Engineer: The target is a DUF4124 domain-containing protein from an unclassified Sphingobacterium, possibly just one domain of it, and the binder is a nanobody.

Target sequence: MMVLALVIGVATMSFKMASSSQVFHYTDTADPGNFANPANWEPGGVTGGCTPGETYPCEITVEDQQDLITQLDGKDNEDVLIMADNTRD

Starting nanobody: QVQLQESGGGLVQAGGSLRLSCKASGITLSDYITTWYRQAPGKERELVALINFKGRTLTVDSVKGRFTISRDNVQNTVYLEMNNLKPEDTAVYYCNAREPGTGLTYWGQGTQVTVSS

Structure prediction before any mutation:
């Protein structure tokens, strides 16, 4: 993590903004699902990419695991589908 | 070079309105998930509202009914329309754009919103 307000007018500051995020992927297939439960997410992207679909969240980009917990807190399944990077069946 | 430029912040009386803008260059926001965050002094940064690449939106309970996020694809700009502002809305507001599936995000510099009683 670096402080967001630390932006200097040199090109090197641009790279700091993109380097701290992590991808998590949703692992459960229950119907109905529990998309806001952090235990249903594992670090990393889906190898080979997400298959198309709108039933489950697939990947989400957050700063770290604590950020995942914070962002999912209080969300229902539809909220998580809106928040996710992409979705799957 | 990707840049996000926030504007529209300022000082406003309680009950007033402001419209924040996040204009992007180097990326097309309709392919991204755009989020407004805010951070008040001594508090952690918090999500306020989000618009995804399909145009669907999410607004947190504390501002629901008062704040509206939208996107203008022609202007490549995401807005946060803030109505019925309260002193607890005082914060620096940040625009964030997230590229699906890559782990890459971009941040603006922030714009100050100050709501006086």
């Amino acid at each position: 993590m670096m402080v967001l307000a630390l932006v200097i007018g040199v090109a090197t500051m641009s790279f700091k903004m993109a380097s701290s995020s992590q991808v998590f992927h949703y692992t459960d297939t229950a119907d109905p699902g529990n998309f806001a439960n952090p235990a249903n997410w594992e670090p990393g992207g889906v190898t080979g990419g997400c298959t198309p679909g709108e039933t489950y969240p697939c990947e989400i980009t957050v700063e770290d695991q604590q950020d995942l917990i914070t962002q999912l807190d209080g969300k229902d399944n539809e909220d998580v589908l809106i928040m996710a990077d992409n979705t799957r069946d | 070079q990707v840049q996000l430029q926030e504007s529209g912040g300022g000082l406003v009386q309680a009950g007033g309105s402001l419209r924040l803008s996040c204009k992007a260059s180097g990326i097309t926001l309709s392919d991204y998930i755009t989020t407004w965050y805010r951070q008040a002094p001594g508090k952690e940064r918090e999500l306020v509202a989000l618009i995804n690449f399909k145009g669907r939106t999410l607004t947190v309970d504390s501002v629901k009914g008062r704040f509206t996020i939208s996107r203008d694809n022609v202007q490549n700009t995401v807005y946060l329309e803030m109505n019925n502002l309260k002193p607890e809305d005082t914060a620096v507001y940040y625009c964030n754009a997230r590229e699906p599936g890559t782990g890459l995000t971009y941040w603006g510099q922030g714009t100050q919103v100050t709501v006086s009683s």

What does the site look like?

Analyst: It combines a helical patch, including target Glu78, Asp79, Ile82 and Met83, with strands carrying Met17, Thr61 and Asp85. The binder's CDR2 lies against the helix, while CDR3 reaches Thr61 and Asp85. Numbering is sequential along each chain, not an antibody scheme. All structures and binding effects here come from computation, not measurement.

Engineer: Each variant alters the best binder so far, the parent. What does Gly103→Pro in CDR3 do?

Analyst: It is predicted to destabilize the complex, so the parent stays. Glycine only brushes target Ser21, Val23 and Thr61. Proline's backbone hydrogen-bonds to Ser21, and binder Thr102 and Trp107 gain bonds to target Thr61 and Ser19. Those gains don't explain the outcome.

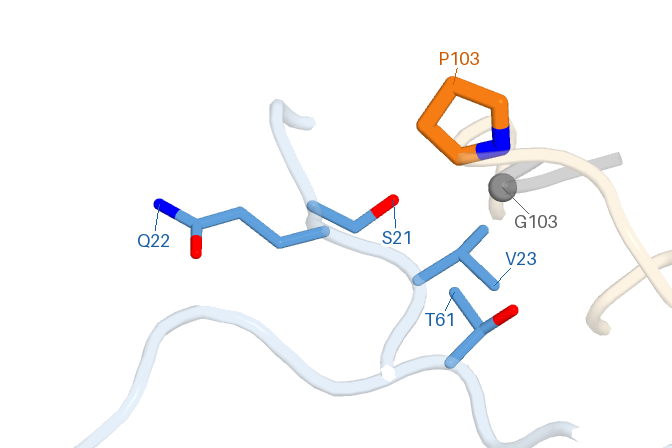
Gly103→Pro near target Ser21, Val23 and Thr61, with the old side chain gray, the new one orange and target residues blue. Dashes in these pictures mark polar contacts in a single prediction; the text counts only contacts that most of the models share.

Engineer: What about Ile33→Tyr in CDR1 with Leu50→Val in CDR2?

Analyst: The pair is expected to hurt badly and is dropped. Ile33 rests against target Asp85, and Leu50 against Ile82 and Met83. The variant has no reliable pose. Tyrosine may crowd its spot, or valine may fall short of the helix.

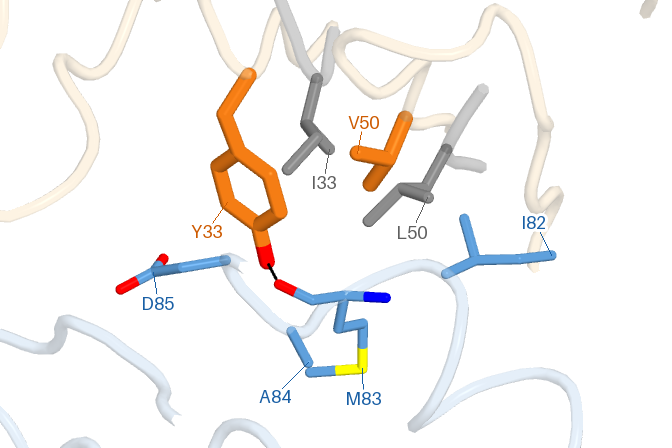
Ile33→Tyr and Leu50→Val beside target Ile82, Met83 and Asp85.

Engineer: And Leu50→Ala with Arg98→Thr in CDR3?

Analyst: Strong destabilization is predicted, with no dependable binding geometry, so neither is kept. Arg98 lies against target Thr61, hydrogen-bonds to the Met83 backbone and forms a salt bridge with Asp85. Threonine lacks its reach and charge, while alanine removes most of Leu50's hydrophobic surface. Either could be responsible.

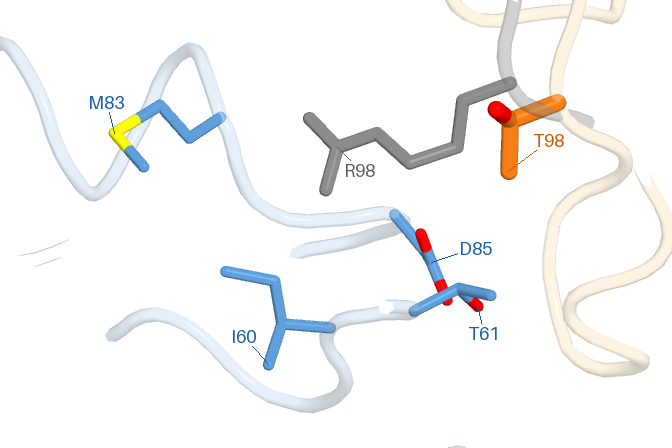
Arg98→Thr among target Ile60, Thr61, Met83 and Asp85.

Engineer: How do Asp31→Ser in CDR1 and Thr57→Ile in CDR2 fare?

Analyst: They are predicted to stabilize the complex, and this variant becomes the parent. Position 31 has no consistent target contact either way, and position 57 only grazes target Ile82 with either side chain. Removing a negative charge might suit this acidic target, but the contacts offer no explanation.

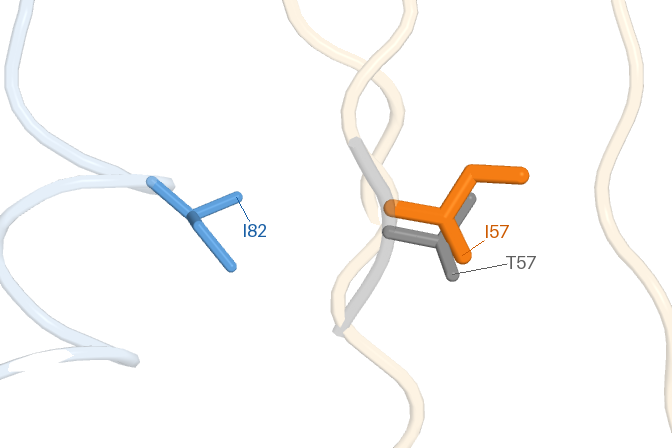
Thr57→Ile beside target Ile82.

Engineer: Suppose we add Phe53→Val in CDR2 and Thr102→Val in CDR3.

Analyst: That is expected to help, and both carry forward. Position 53 gives up a faint contact with target Asp85. Thr102 skims target Val23, whereas valine skims both Val23 and Thr61. A methyl in place of the hydroxyl may suit that nonpolar neighbor, though neither change can be credited alone.

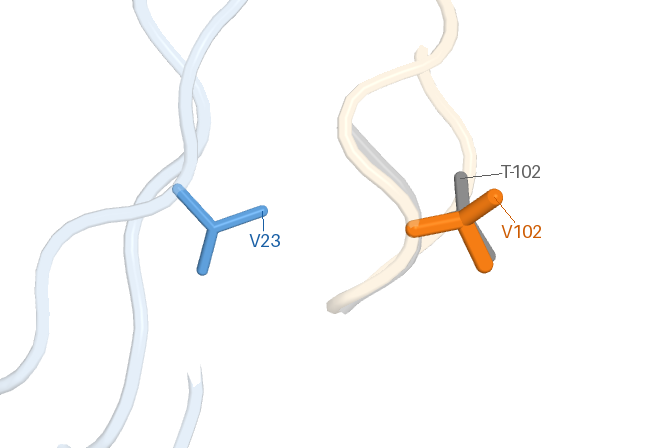
Thr102→Val beside target Val23.

Engineer: What happens with Gly101→Phe and Tyr106→Asn, both in CDR3?

Analyst: They are predicted to destabilize the complex sharply and are discarded. Gly101's backbone bond to target Asp85 gives way to phenylalanine packing against Asn86, and position 106 loses its light touch on Met17. The binder shifts: Pro100's backbone bonds to target Asn86, while Thr105 loses the bond to target Ser21 it has in this parent. The ring may not fit where glycine sits.

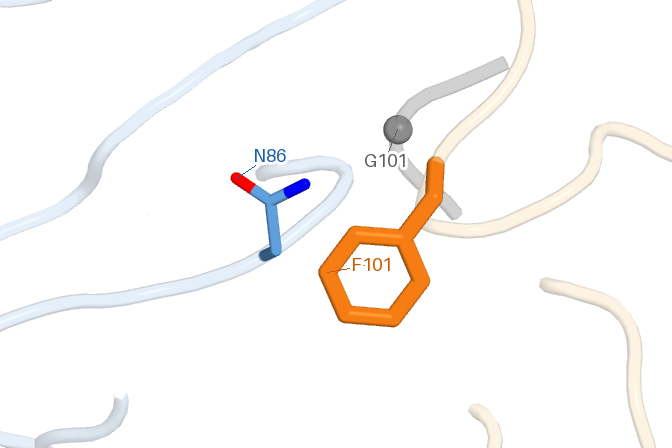
Gly101→Phe near target Asn86, with the parent overlaid on the variant's pose.

Engineer: Take Leu50→Trp with Asn52→Leu in CDR2.

Analyst: Expect it to hurt greatly, so the parent stands. No convincing pose emerges. Asn52 hydrogen-bonds to the backbone of target Ile82, which a leucine side chain cannot do, and tryptophan may be too bulky for Leu50's place against the helix.

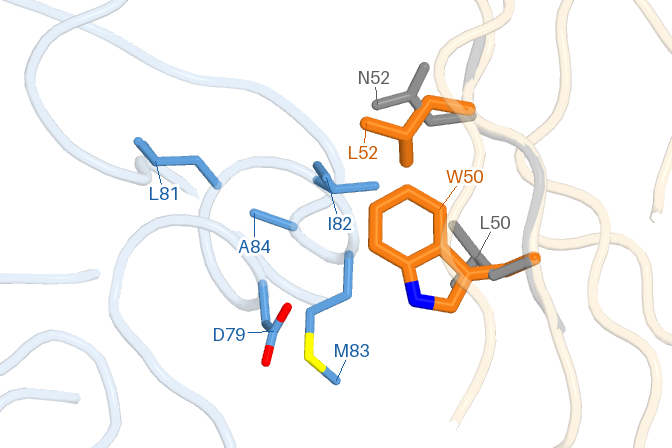
Leu50→Trp and Asn52→Leu near target Leu81, Ile82 and Met83, overlaid on the parent's pose.

Engineer: What of Gly103→Gln and Leu104→Pro in CDR3?

Analyst: A large destabilization is predicted, and both are set aside. Glutamine packs against target Ser21, but position 104 trades light contacts with Ala18, Ser21 and Thr61 for one with Ser19. Binder Thr105 loses its Ser21 bond. Proline at 104 may bend the loop away from that strand.

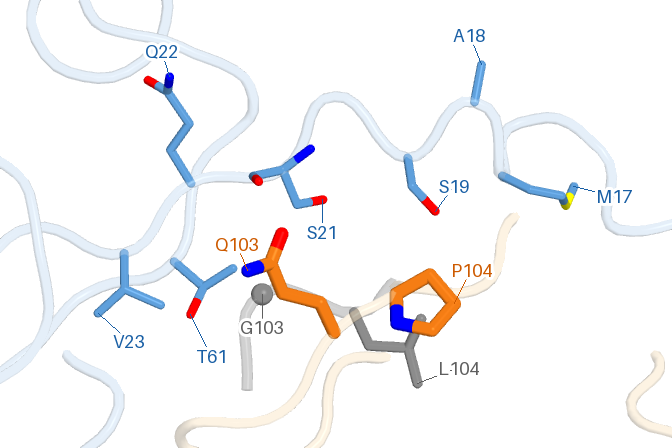
Gly103→Gln and Leu104→Pro near target Ala18, Ser19, Ser21 and Thr61.

Engineer: And Leu50→Asn with Leu104→Ile?

Analyst: This variant is expected to hurt severely and isn't kept. It finds no trustworthy pose. Asparagine puts a polar amide against hydrophobic target Ile82 and Met83, a likelier problem than reshaping Leu104, which makes only light contact.

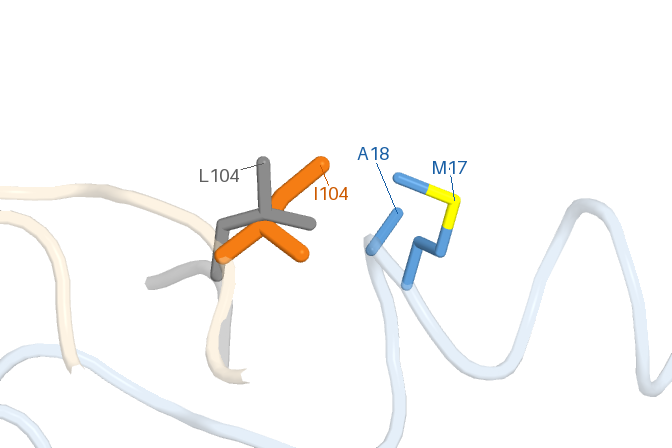
Leu104→Ile near target Met17 and Ala18, overlaid on the parent's pose.

Engineer: How about aromatics in CDR3, Gly103→Tyr and Thr105→Phe?

Analyst: They are predicted to destabilize the complex, leaving the parent in place. Tyrosine packs against target Val23 and Glu59 and hydrogen-bonds to Glu59 and Ser21. Phenylalanine replaces Thr105's Ser21 bond with packing along Ser21, Thr61, Val62 and Glu63. But the pose moves, separating binder Arg98 from target Thr61 and breaking Gly101's bond to target Asp85. The new contacts apparently don't repay those losses.

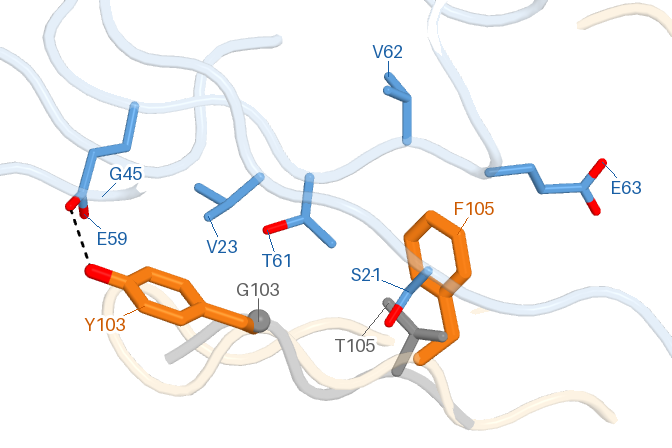
Gly103→Tyr and Thr105→Phe near target Ser21, Val23, Glu59 and Thr61, with the parent overlaid on the variant's pose.

Engineer: What do Pro100→Thr and Leu104→Ile do in CDR3?

Analyst: They are expected to hurt, so neither stays. Threonine rests on target Asp85 as proline does, while isoleucine loses leucine's light contacts. Proline's rigidity may matter too. Since Ile104 allows a pose here, Asn50 looks the likelier cause of the earlier loss of pose.

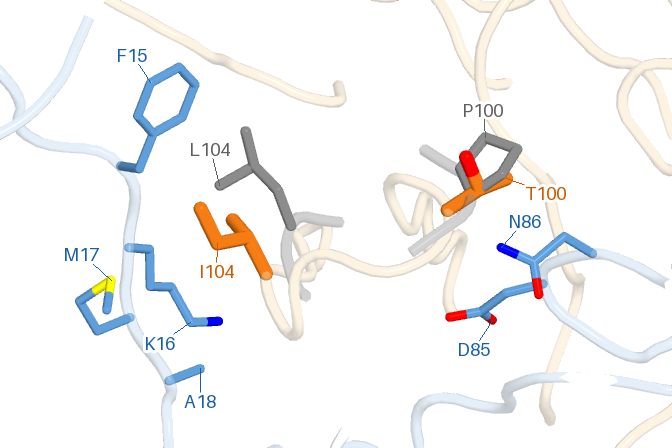
Pro100→Thr and Leu104→Ile near target Met17, Ala18, Asp85 and Asn86.

Engineer: Consider Arg56→Glu in CDR2 with Arg98→Gln.

Analyst: The complex is predicted to be heavily destabilized, with no reliable pose, and the parent remains. Arg56 pairs with target Glu78 and leans on Ile82, so glutamate would set like charges together. Glutamine can hydrogen-bond but cannot replace Arg98's salt bridge to target Asp85. Their separate costs are unknown.

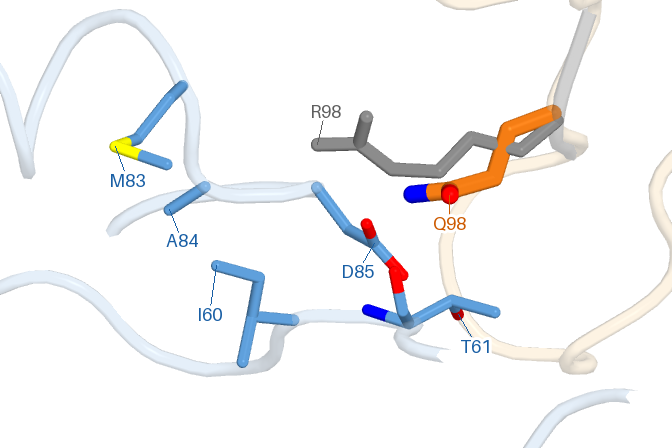
Arg98→Gln near target Thr61, Met83 and Asp85, overlaid on the parent's pose.

Engineer: What about Asn52→Thr alone?

Analyst: It is expected to hurt a great deal and is dropped. This one change leaves the binder without a dependable pose. Threonine is polar but shorter and branched, so it probably cannot reproduce asparagine's bond to the backbone of target Ile82.

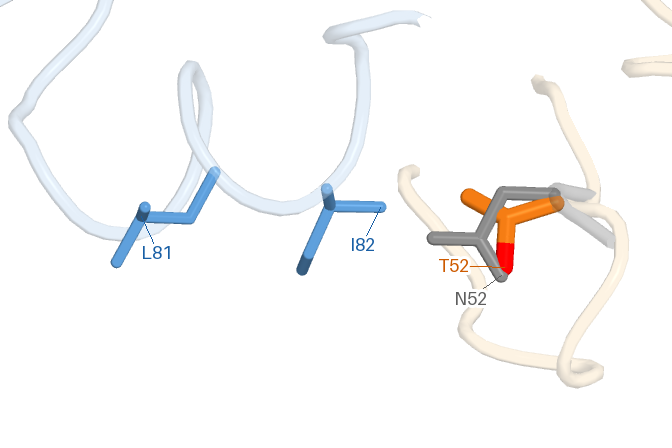
Asn52→Thr near target Leu81 and Ile82, overlaid on the parent's pose.

Engineer: And Leu50→Val with Glu99→His in CDR3?

Analyst: The prediction is destabilization, so the parent is retained. Valine only grazes target Ile82 and Met83, where leucine packs, although binder Leu58 now settles against Ile82. Position 99 stays in faint contact with target Thr61 and Asp85. Valine's shorter reach is the likelier cause. A pose survives, hinting that Tyr33 contributed to the earlier, larger penalty.

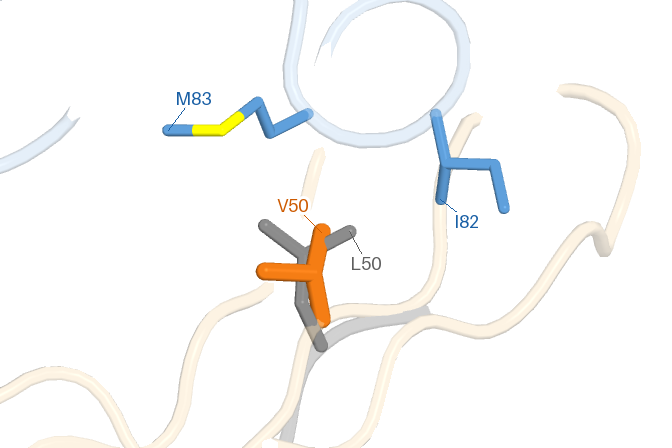
Leu50→Val beside target Ile82 and Met83.

Engineer: What does Gly103→Pro do on the current parent?

Analyst: Here it is predicted to stabilize the complex, giving a new parent. In place of glycine's light contacts, proline packs against target Val23 and bonds through its backbone to Ser21, including a backbone-to-backbone bond. Binder Thr105 loses its Ser21 bond. The same change is expected to hurt the starting design, so the changes kept since then matter. Neighboring Val102 may help seat the proline, but that isn't isolated.

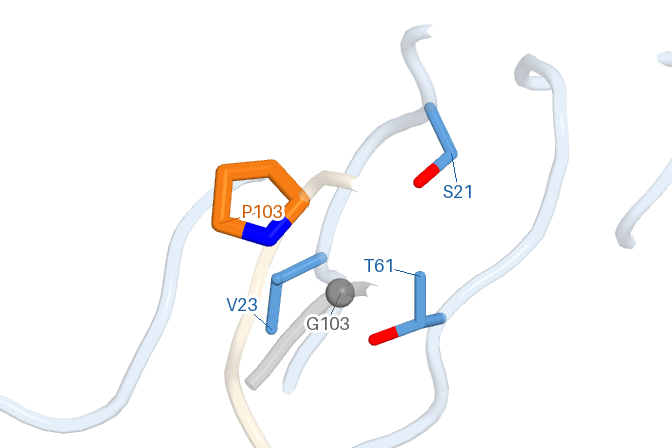
Gly103→Pro near target Ser21, Val23 and Thr61.

Engineer: How does Val102→Asp fare?

Analyst: It is expected to hurt substantially, and valine stays. Valine brushes target Ser21, Val23 and Thr61, while aspartate brushes Val23, Thr61 and Asp85. Binder Leu104 gains packing on target Ala18. These small differences explain little, but a negative charge near Asp85 is plausibly repelled.

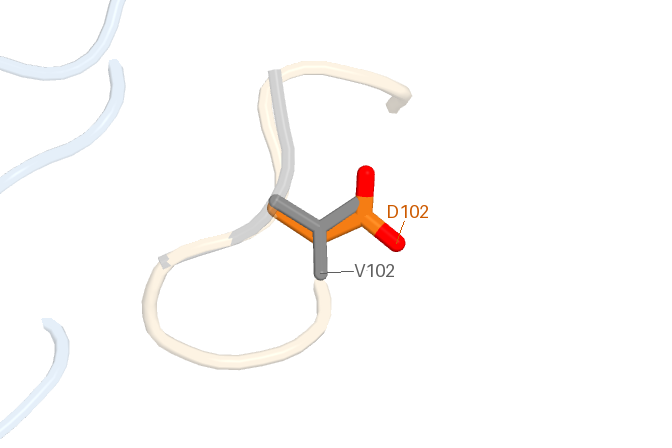
Val102→Asp, with no target residue close enough to be drawn.

Engineer: What about Lys54→Tyr in CDR2 with Pro103→His?

Analyst: They are predicted to destabilize the complex greatly and aren't adopted. Tyrosine loses lysine's salt bridge to target Glu54. Histidine still packs against target Val23 but exchanges the Ser21 bonds for bonds to Thr61 and Asp85. The pose shifts, and binder Gly101 and Trp107 lose backbone bonds to target Asp85 and Met17, respectively. Either change could drive this.

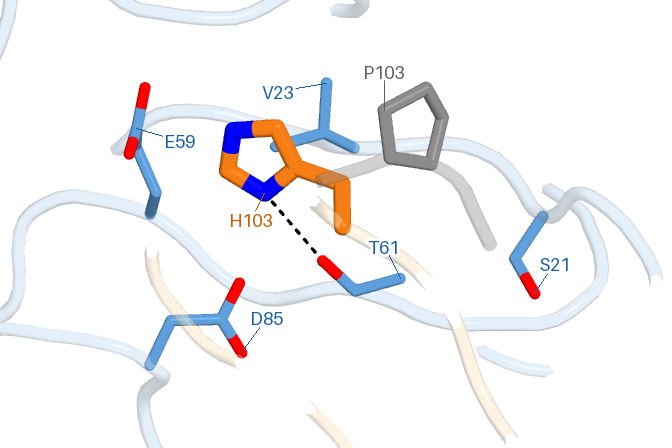
Pro103→His near target Ser21, Val23, Thr61 and Asp85.

Engineer: And Gly101→Phe with Val102→Leu?

Analyst: The expectation is that they hurt badly, so the parent holds. Phenylalanine again trades the bond to target Asp85 for packing against Asn86, and leucine only skims Thr61. As the binder shifts, Pro100 leaves target Asp85 and bonds to Asn86, while Pro103 and Thr105 lose backbone pairing with target Ser21 and Ser19. Both Phe101 variants move the pose, which implicates the ring.

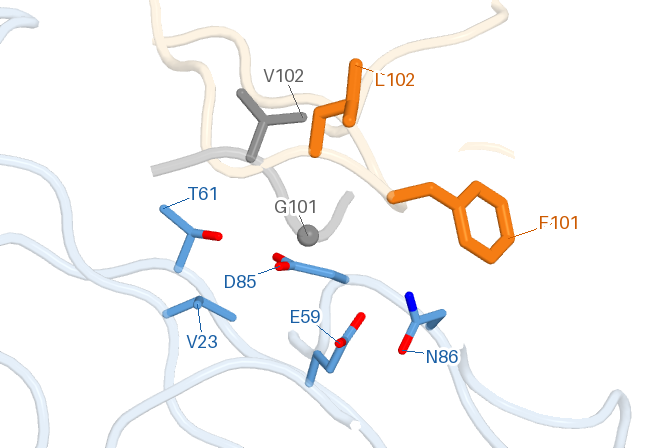
Gly101→Phe and Val102→Leu near target Thr61, Asp85 and Asn86.

Engineer: Which design is best overall?

Analyst: The one carrying Asp31→Ser, Phe53→Val, Thr57→Ile, Thr102→Val and Gly103→Pro. It is predicted to form a far more stable complex than the start, with a confidently modelled interface.

Final nanobody: QVQLQESGGGLVQAGGSLRLSCKASGITLSSYITTWYRQAPGKERELVALINVKGRILTVDSVKGRFTISRDNVQNTVYLEMNNLKPEDTAVYYCNAREPGVPLTYWGQGTQVTVSS

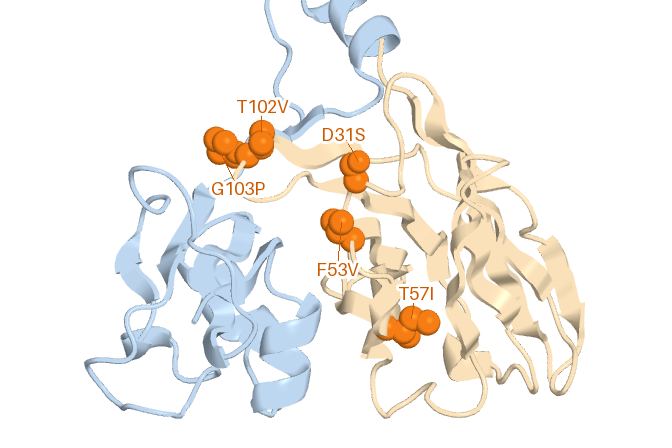
The final complex, with the target pale blue, the binder pale orange and side chains that differ from the start as orange spheres.

Engineer: So what does this target want from a binder?

Analyst: The predictions favor hydrophobic packing on the helix, surrounded by positive charges. Binder Leu50 and Leu58 cover target Met83 and its neighbors, and Asn52 bonds to the target Ile82 backbone. Binder Arg45, Lys54, Arg56 and Arg98 pair with target Glu63, Glu54, Glu78 and Asp85, respectively.

They also favor a compact CDR3. Binder Pro100 and Gly101 join Ile33 at target Asp85, with uncharged Val102 nearby. In this background, Pro103 packs against target Val23, and binder residues 103 to 107 run along target Met17 to Ser21, held largely by backbone bonds.

The clearest things to avoid are threonine at binder position 52 and aspartate at 102, each tested alone. Paired changes also argue against resizing Leu50 or making it polar, removing the positive charges, and adding bulky CDR3 rings that gain contacts while displacing the binder.